Engineer: A phenylalanine on the target's N-terminal helix sits in a cluster of hydrophobic binder side chains. The target is a bacterial MutT/nudix family protein, and the binder is a 92-residue minibinder with three helices.

Target sequence: MKLKHLFFKTATLCIRKFQSLSGIKTLGARALILNESNQILLVKHTYQPHWHLPGGGVKKGESAQEALIRELKEEVGIIPNEEPQLFGIYLNTYMGINDYPVIFIIKNFSAEKAYSPEIEQMLWCDYGNLPERVSPGTQRRLDEFFSQKDRSDTW

Starting binder: SERYEKIWDEIFELFKILKILYKELEKEYPELKGMIKRLFKLIKELRKFKKKGEIYSSEANRALFEFFKILDYFVKMVRKLDKARKARKAAQ

Modelled complex:
């Protein structure tokens, strides 16, 4: 039996045990960032194939808004010049875990150079010309914002 | 809980295997190098939480969730790539 087989068997068992846990909840903050041309900023990480909204997890001792501001500067070099506006809070159930993305709108910002080795690409997109692999949850948020679809409470 | 604490121990056992194997995995699955690097980064963070006795903090919970999210996706992508390789070899 190869060491590779042992790794994947062990990983699968660990994943199953993690999925059986109850009561774990996570909180994340992401942003709909619009430039003067009404284009939206999407990112693609090196470790997954889909385009999604920039942002990240909320850390100990910070609000969702504080986490967003920190993550935007780190990932994409965006610094809001106004208080981000709350757009929506969603439930995303994944691997038996309840994750709660908090989505903000930012229209007034400064940009600086960011260096993040985990960001493969950033793209300012027209809503009518999105890249091919936008994550489904991101697509739904764009549809809610641009096409005035009723907002869901699920991701 | 005891199940939660055991998961942390099992992650570190899994990490011992990954440390031996990662160069082979990166060579065999170059498309997944970013996921492997992310797993190492997250394991280092989880080890720090464990050493500090902080495995129940919200930050540790977030790191744990991100680790399993990437691990699950990595396992699924390896299966997908292996299936694609089998199909190509059968057609040759």
């Amino acid at each position: 039996m190869k060491l590779k087989h042992l790794f994947f068997k062990t990983a699968t068992l660990c994943i199953r045990k993690f999925q059986s846990l109850s009561g774990i909840k996570t909180l994340g903050a992401r942003a709909l960032i619009l430039n003067e041309s009404n284009q939206i900023l999407l990112v693609k990480h090196t470790y997954q194939p889909h385009w999604h909204l920039p942002g990240g997890g909320v850390k100990k001792g910070e609000s969702a808004q504080e986490a967003l501001i920190r993550e935007l500067k780190e990932e994409v070099g965006i610094i809001p010049n106004e208080e981000p506006q709350l757009f929506g809070i969603y439930l995303n159930t994944y691997m038996g875990i309840n994750d709660y993305p908090v989505i903000f709108i930012i229209k007034n910002f400064s940009a600086e150079k960011a260096y993040s080795p985990e960001i493969e690409q950033m793209l300012w997109c027209d809503y009518g010309n999105l890249p091919e692999r936008v994550s489904p949850g991101t697509q739904r948020r764009l549809d809610e914002f641009f096409s005035q679809k009723d907002r869901s409470d699920t991701w | 809980s005891e199940r939660y604490e055991k998961i942390w121990d099992e992650i570190f056992e899994l990490f011992k295997i990954l440390k031996i194997l990662y160069k082979e995995l990166e060579k065999e699955y170059p498309e997944l190098k970013g996921m492997i690097k992310r797993l190492f980064k997250l394991i280092k963070e989880l080890r720090k939480f464990k050493k500090k006795g902080e495995i129940y903090s919200s930050e540790a919970n977030r790191a744990l969730f991100e680790f399993f999210k990437i691990l699950d996706y990595f396992v699924k992508m390896v299966r997908k790539l292996d299936k694609a390789r089998k199909a190509r070899k059968a057609a040759q």

Analyst: That residue is the target's F7. Structures and outcomes alike are computed here, with no assay behind them.

Engineer: Tell me if Y4I/I7R/F65A in the binder compromises binding.

Analyst: It doesn't; it strengthens predicted binding, and all three changes carry forward. On helix 3, A65 keeps the target's F18 and I97 but gives up T26, Y94 and D99. On helix 1, I4 only grazes the target's L21, while R7 puts a positive charge beside the target's K17. These contacts don't explain the gain, and no single change can take the credit.

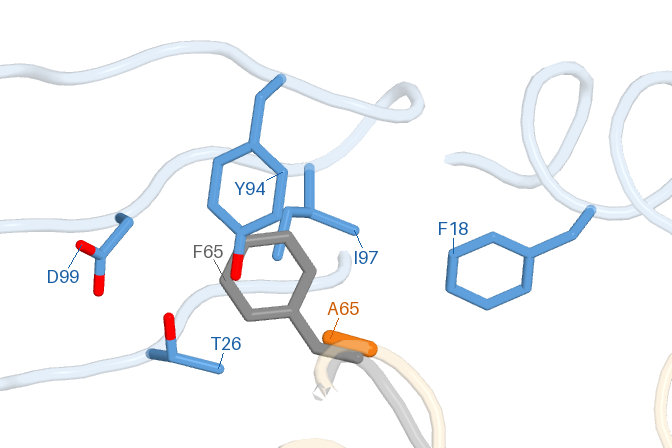
F65A, with the old side chain gray, the new one orange, and target residues F18, T26, Y94, I97 and D99 blue. Here and below, any dashes link polar atoms that lie close in one sampled model; the description keeps to bonds found in a majority of the models.

Engineer: Tell me whether R62E affects how the binder binds the target.

Analyst: It doesn't appear to in the prediction, so R62 stays. This helix 3 arginine touches the target's T26 and G57, hydrogen-bonds to L27's backbone and forms a salt bridge with D99. Glutamate retains only G57, which suggests those polar links bring little net benefit.

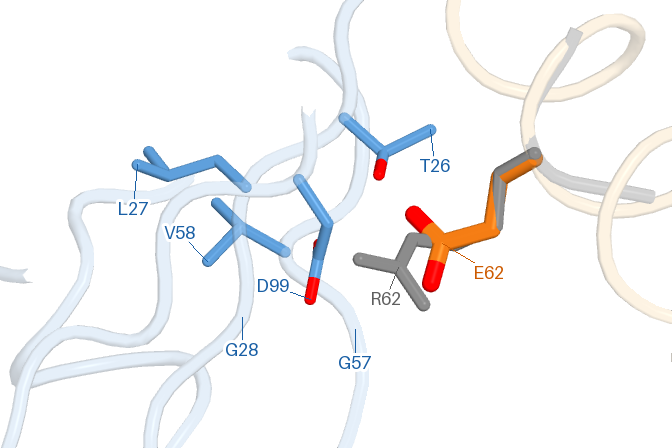
R62E beside target residues T26, L27, G57 and D99.

Engineer: In what direction, if any, would F68Y move binding?

Analyst: No direction; modelled binding stays put, and F68 remains. Either ring on helix 3 rests against the target's C14, I15 and F18, so the added hydroxyl seems tolerated without contributing.

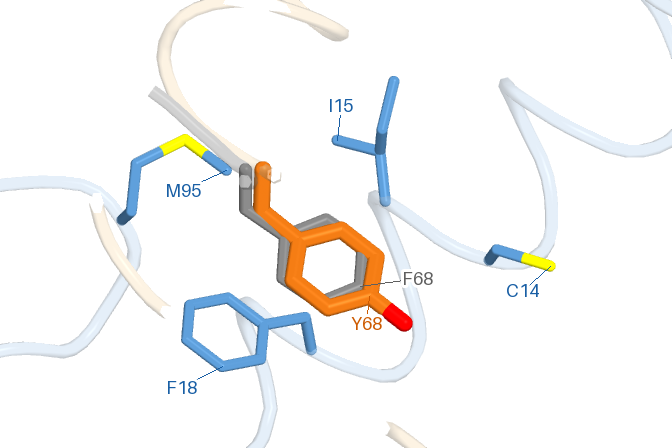
F68Y with target residues C14, I15, F18 and M95.

Engineer: Would R38E/L64M/E66F make this binder worse or better?

Analyst: Far worse, by prediction. On helix 2, R38 lies against the target's Y47 and pairs with E118, whereas E38 has no stable partner. On helix 3, M64 still meets the target's F18 and position 66 stays peripheral. The binder shifts, losing other contacts, including its K41 salt bridge to E118. Charge repulsion is a plausible cause, though the changes aren't separated.

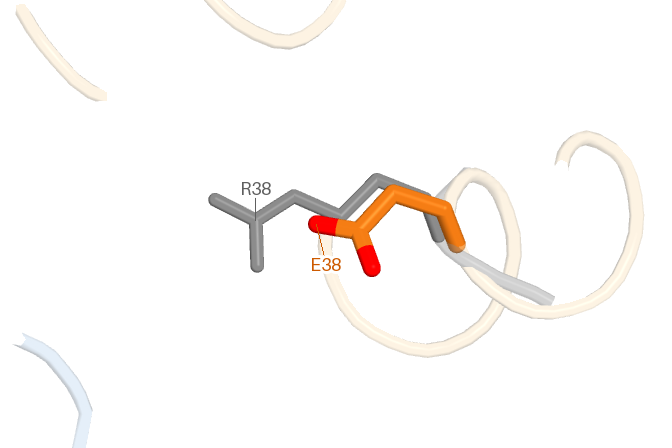
R38E, with the old binder laid onto the new pose and no target residue close enough to draw.

Engineer: Is the R62P variant a poorer binder than the best design so far?

Analyst: Yes, it is predicted to be far poorer. Proline holds none of arginine's contacts, and the binder sits differently on the target. Since glutamate sheds most of those contacts harmlessly, the likely trouble is proline disrupting the backbone of helix 3.

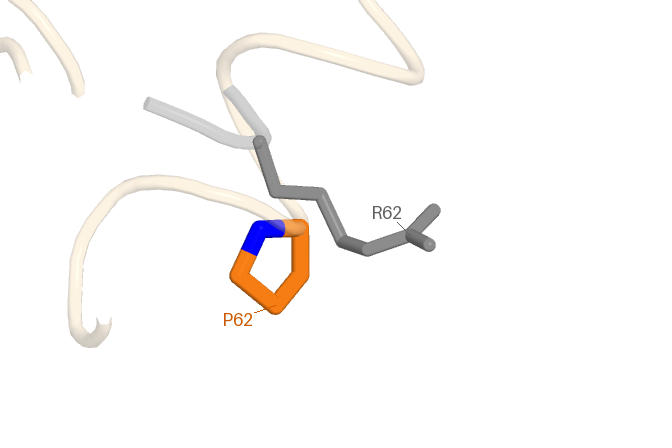
R62P, with the old binder overlaid on the new pose and no target residue near enough to show.

Engineer: Tell me if R38V compromises binding.

Analyst: Yes, computed binding is compromised. Valine still touches the target's Y47 but cannot form the salt bridge with E118, and the binder's L21 loses the target's L3. Hydrophobic contact alone seems insufficient at position 38.

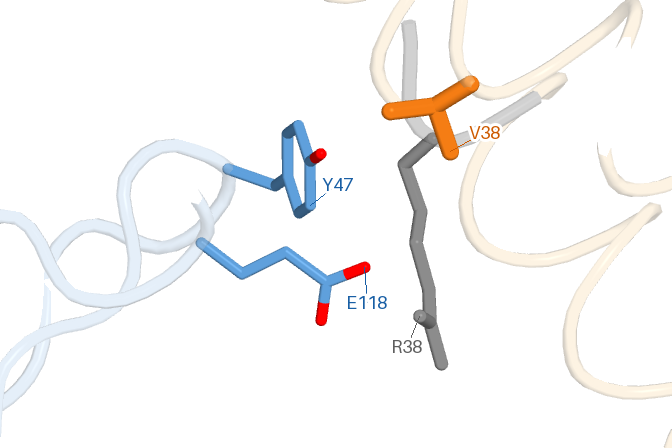
R38V with target residues Y47 and E118.

Engineer: Tell me whether R62Y affects binding.

Analyst: It seems to: predicted binding improves, and Y62 is kept. Tyrosine preserves contact with the target's T26 and G57, and trades the links to L27 and D99 for a hydrogen bond to G57's backbone. Glycine leaves its backbone accessible, which may suit a flat ring with a polar tip.

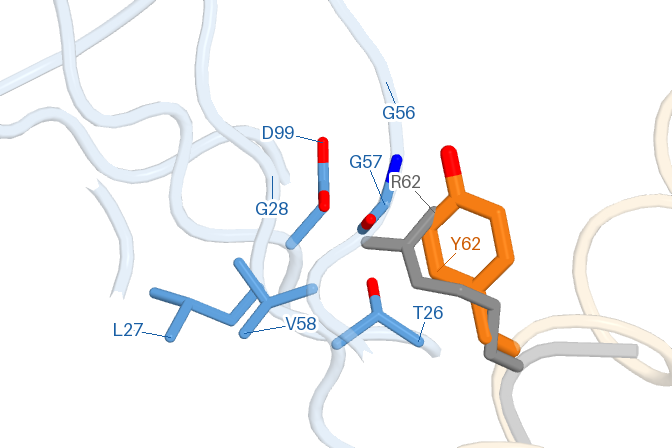
R62Y among target residues T26, L27, G56, G57 and D99.

Engineer: In what direction, if any, would F74M move binding?

Analyst: Downward, in the prediction. F74 on helix 3 touches both F7 and F8 of the target, while methionine reaches only F7. Contacts also rearrange near the start of the binder's helix 1. A rigid ring probably fits this aromatic pair better than a flexible chain does.

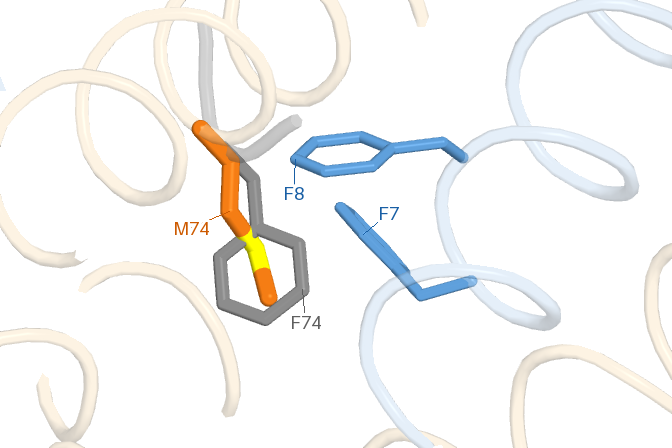
F74M beside target residues F7 and F8.

Engineer: Hypothetically, would R7V/I17L/M35E make binding worse or better?

Analyst: Much worse, as modelled. On helix 1, V7 removes the like charge near the target's K17, but L17 loses the target's L3. On helix 2, E35 gives up methionine's contact with the target's Y47. The pose shifts, and the binder's R38 parts from Y47 and E118. Losing that patch may matter most, but the blame can't be assigned to one change.

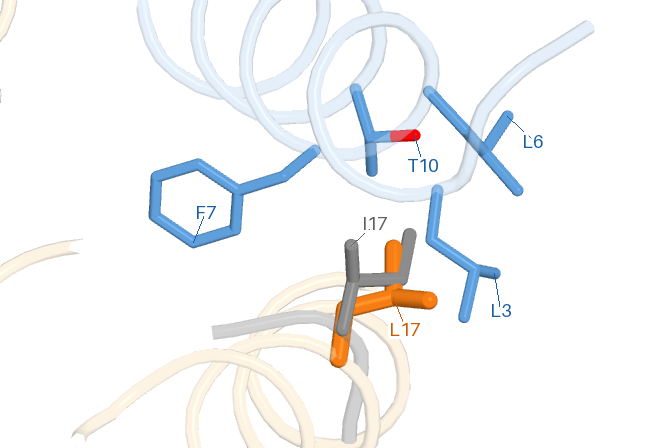
I17L with target residues L3, L6, F7 and T10, the old binder laid onto the new pose.

Engineer: Is L25A/E59R/K69R a poorer binder than the best design so far?

Analyst: Yes, a far poorer one is predicted. On helix 3, R59 loses glutamate's hydrogen bond to the backbone of the target's K60 and brings positive charge near the target's K59, while R69 keeps the target's Y94. On helix 1, A25 touches the target's F7 instead of K4. Repulsion at position 59 is a reasonable suspect, though it isn't isolated.

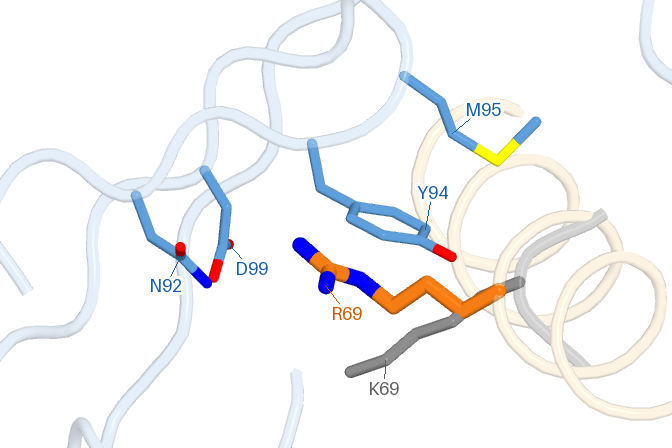
K69R with target residues N92, Y94, M95 and D99.

Engineer: Tell me if L25Y compromises binding.

Analyst: No, predicted binding is intact, but without a gain L25 stays. Tyrosine touches the target's K4 as leucine does. The binder's E24 gains a salt bridge to K4 while its F74 loses the target's F8, and these effects may cancel.

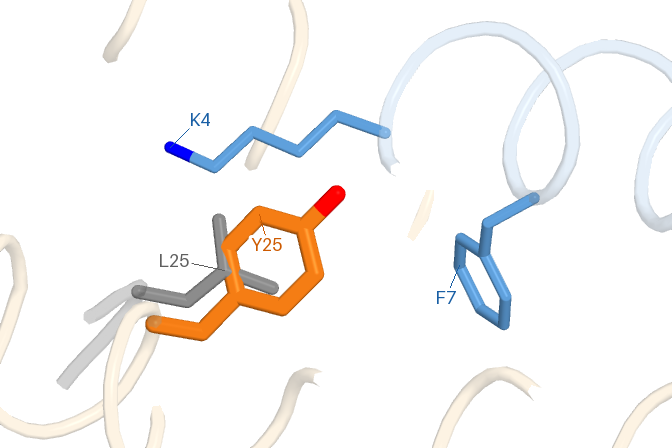
L25Y beside target residues K4 and F7.

Engineer: Tell me whether A65M/V75Y/D82M affects binding.

Analyst: It seems to: computed binding weakens. All three sit on helix 3. M65 adds contact with the target's T26 and D99, Y75 hydrogen-bonds to its T12, and M82 swaps a salt bridge with its K4 for contact with K4 and F8. Meanwhile the binder's D72, F74 and R79 lose the target's I15, F8 and T12, respectively. The added bulk may unsettle neighbours, despite some new contacts elsewhere.

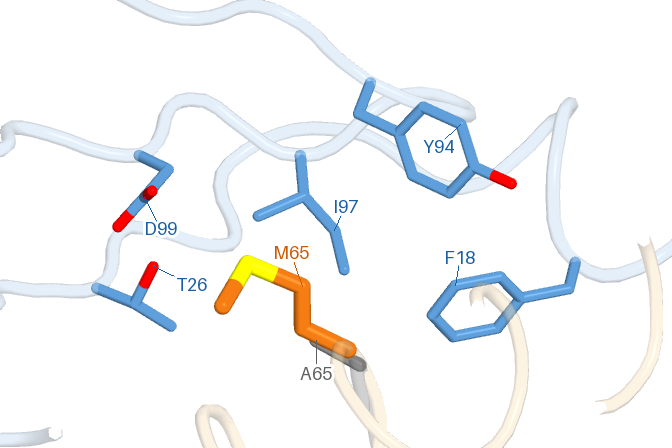
A65M among target residues F18, T26, Y94, I97 and D99.

Engineer: In what direction, if any, would E59D move binding?

Analyst: Upward, by prediction, so D59 carries forward. Like glutamate, aspartate touches the target's K59 and K60 and hydrogen-bonds to K60's backbone. Elsewhere, the binder's L25 loses the target's K4. The contacts don't explain the improvement, though a shorter acid might sacrifice less flexibility to make the same bond.

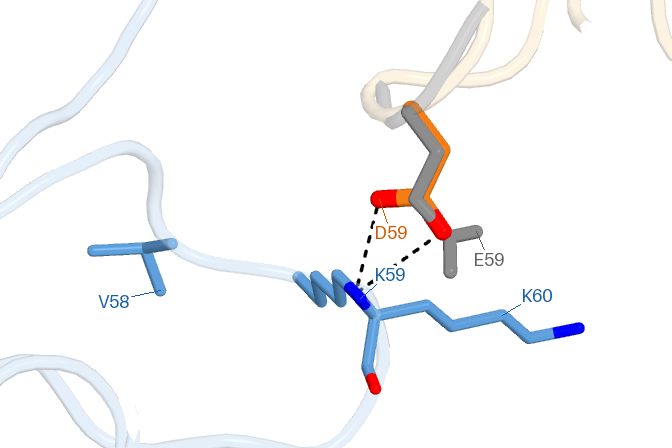
E59D with target residues V58, K59 and K60.

Engineer: Would R38H make this binder worse or better?

Analyst: Worse, as modelled. Histidine stays against the target's Y47, but a hydrogen bond replaces the salt bridge to E118. Histidine is shorter and mostly neutral, so this result, like valine's, points to a need for arginine's reach and charge.

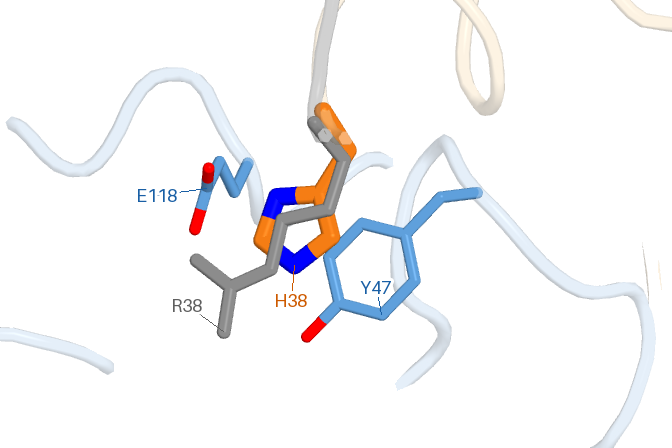
R38H beside target residues Y47 and E118.

Engineer: Is I20K/R38H/D59S a poorer binder than the best design so far?

Analyst: Yes, it is expected to be far poorer. On helix 1, K20 only brushes the target's L3, where isoleucine rests against it. H38 again lacks the salt bridge, and S59 keeps the backbone hydrogen bond but loses the other contacts with the target's K59 and K60. The drop exceeds that of R38H alone, so one or both of the other changes probably add harm.

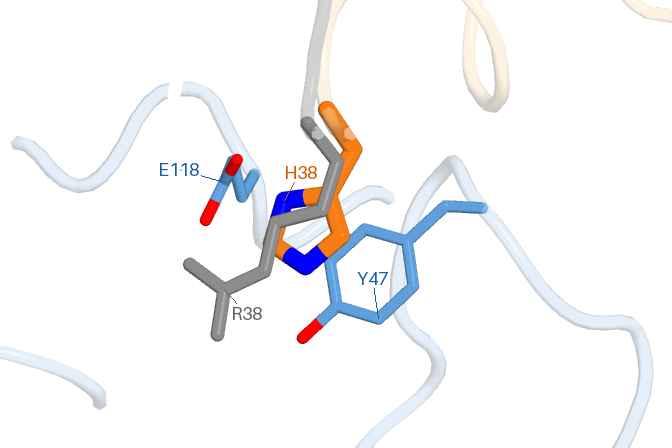
R38H, from I20K/R38H/D59S, with target residues Y47 and E118.

Engineer: Tell me if L21D/N61S/D72M compromises binding.

Analyst: Yes, predicted binding is severely compromised. The binder's L21 on helix 1 meets the target's L3, K4 and F7, but aspartate retains only L3. On helix 3, S61 loses marginal contacts, and M72 keeps the target's M95 but not I15. The binder's L25 and Y29 also let go of the target's F8 and K4. A charge in the hydrophobic cluster is probably costly, though its effect isn't separated here.

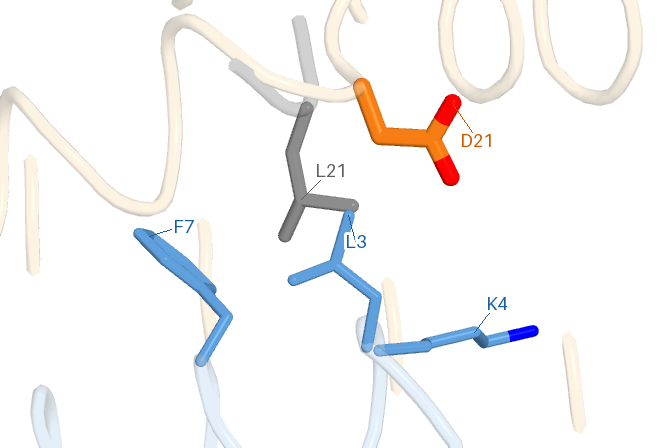
L21D with target residues L3, K4 and F7.

Engineer: Which design is best overall?

Analyst: The one carrying Y4I/I7R/E59D/R62Y/F65A. It is predicted to bind far better than the start, with a confidently modelled interface.

Final binder: SERIEKRWDEIFELFKILKILYKELEKEYPELKGMIKRLFKLIKELRKFKKKGEIYSSDANYALAEFFKILDYFVKMVRKLDKARKARKAAQ

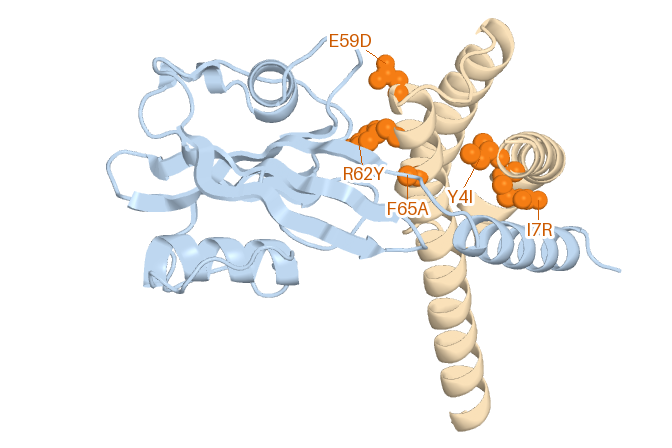
The whole final complex, with the target pale blue, the binder pale orange and side chains that differ from the start as orange spheres.

Engineer: What does this target want from a binder?

Analyst: The predictions favor a hydrophobic face along the target's N-terminal helix. The binder's L14, I17, L18 and L21 surround F7, an aromatic ring at 74 spans F7 and F8, and either phenylalanine or tyrosine at 68 covers C14, I15 and F18. At the edge, the binder's E28 and D82 pair with the target's K4.

Against the target's loops, they favor arginine at binder position 38 for Y47 and E118, aspartate at 59 for K59 and K60, and tyrosine at 62 for T26 and G57. Single changes support each of these, whereas I4, R7 and A65 are supported only as a group.

They disfavor proline at 62, methionine at 74, and shorter, uncharged residues at 38. With less certainty, because the changes come in combination, they also disfavor charges at 20, 21 and 35, charge reversals at 38 and 59, and extra bulk at 65, 75 and 82.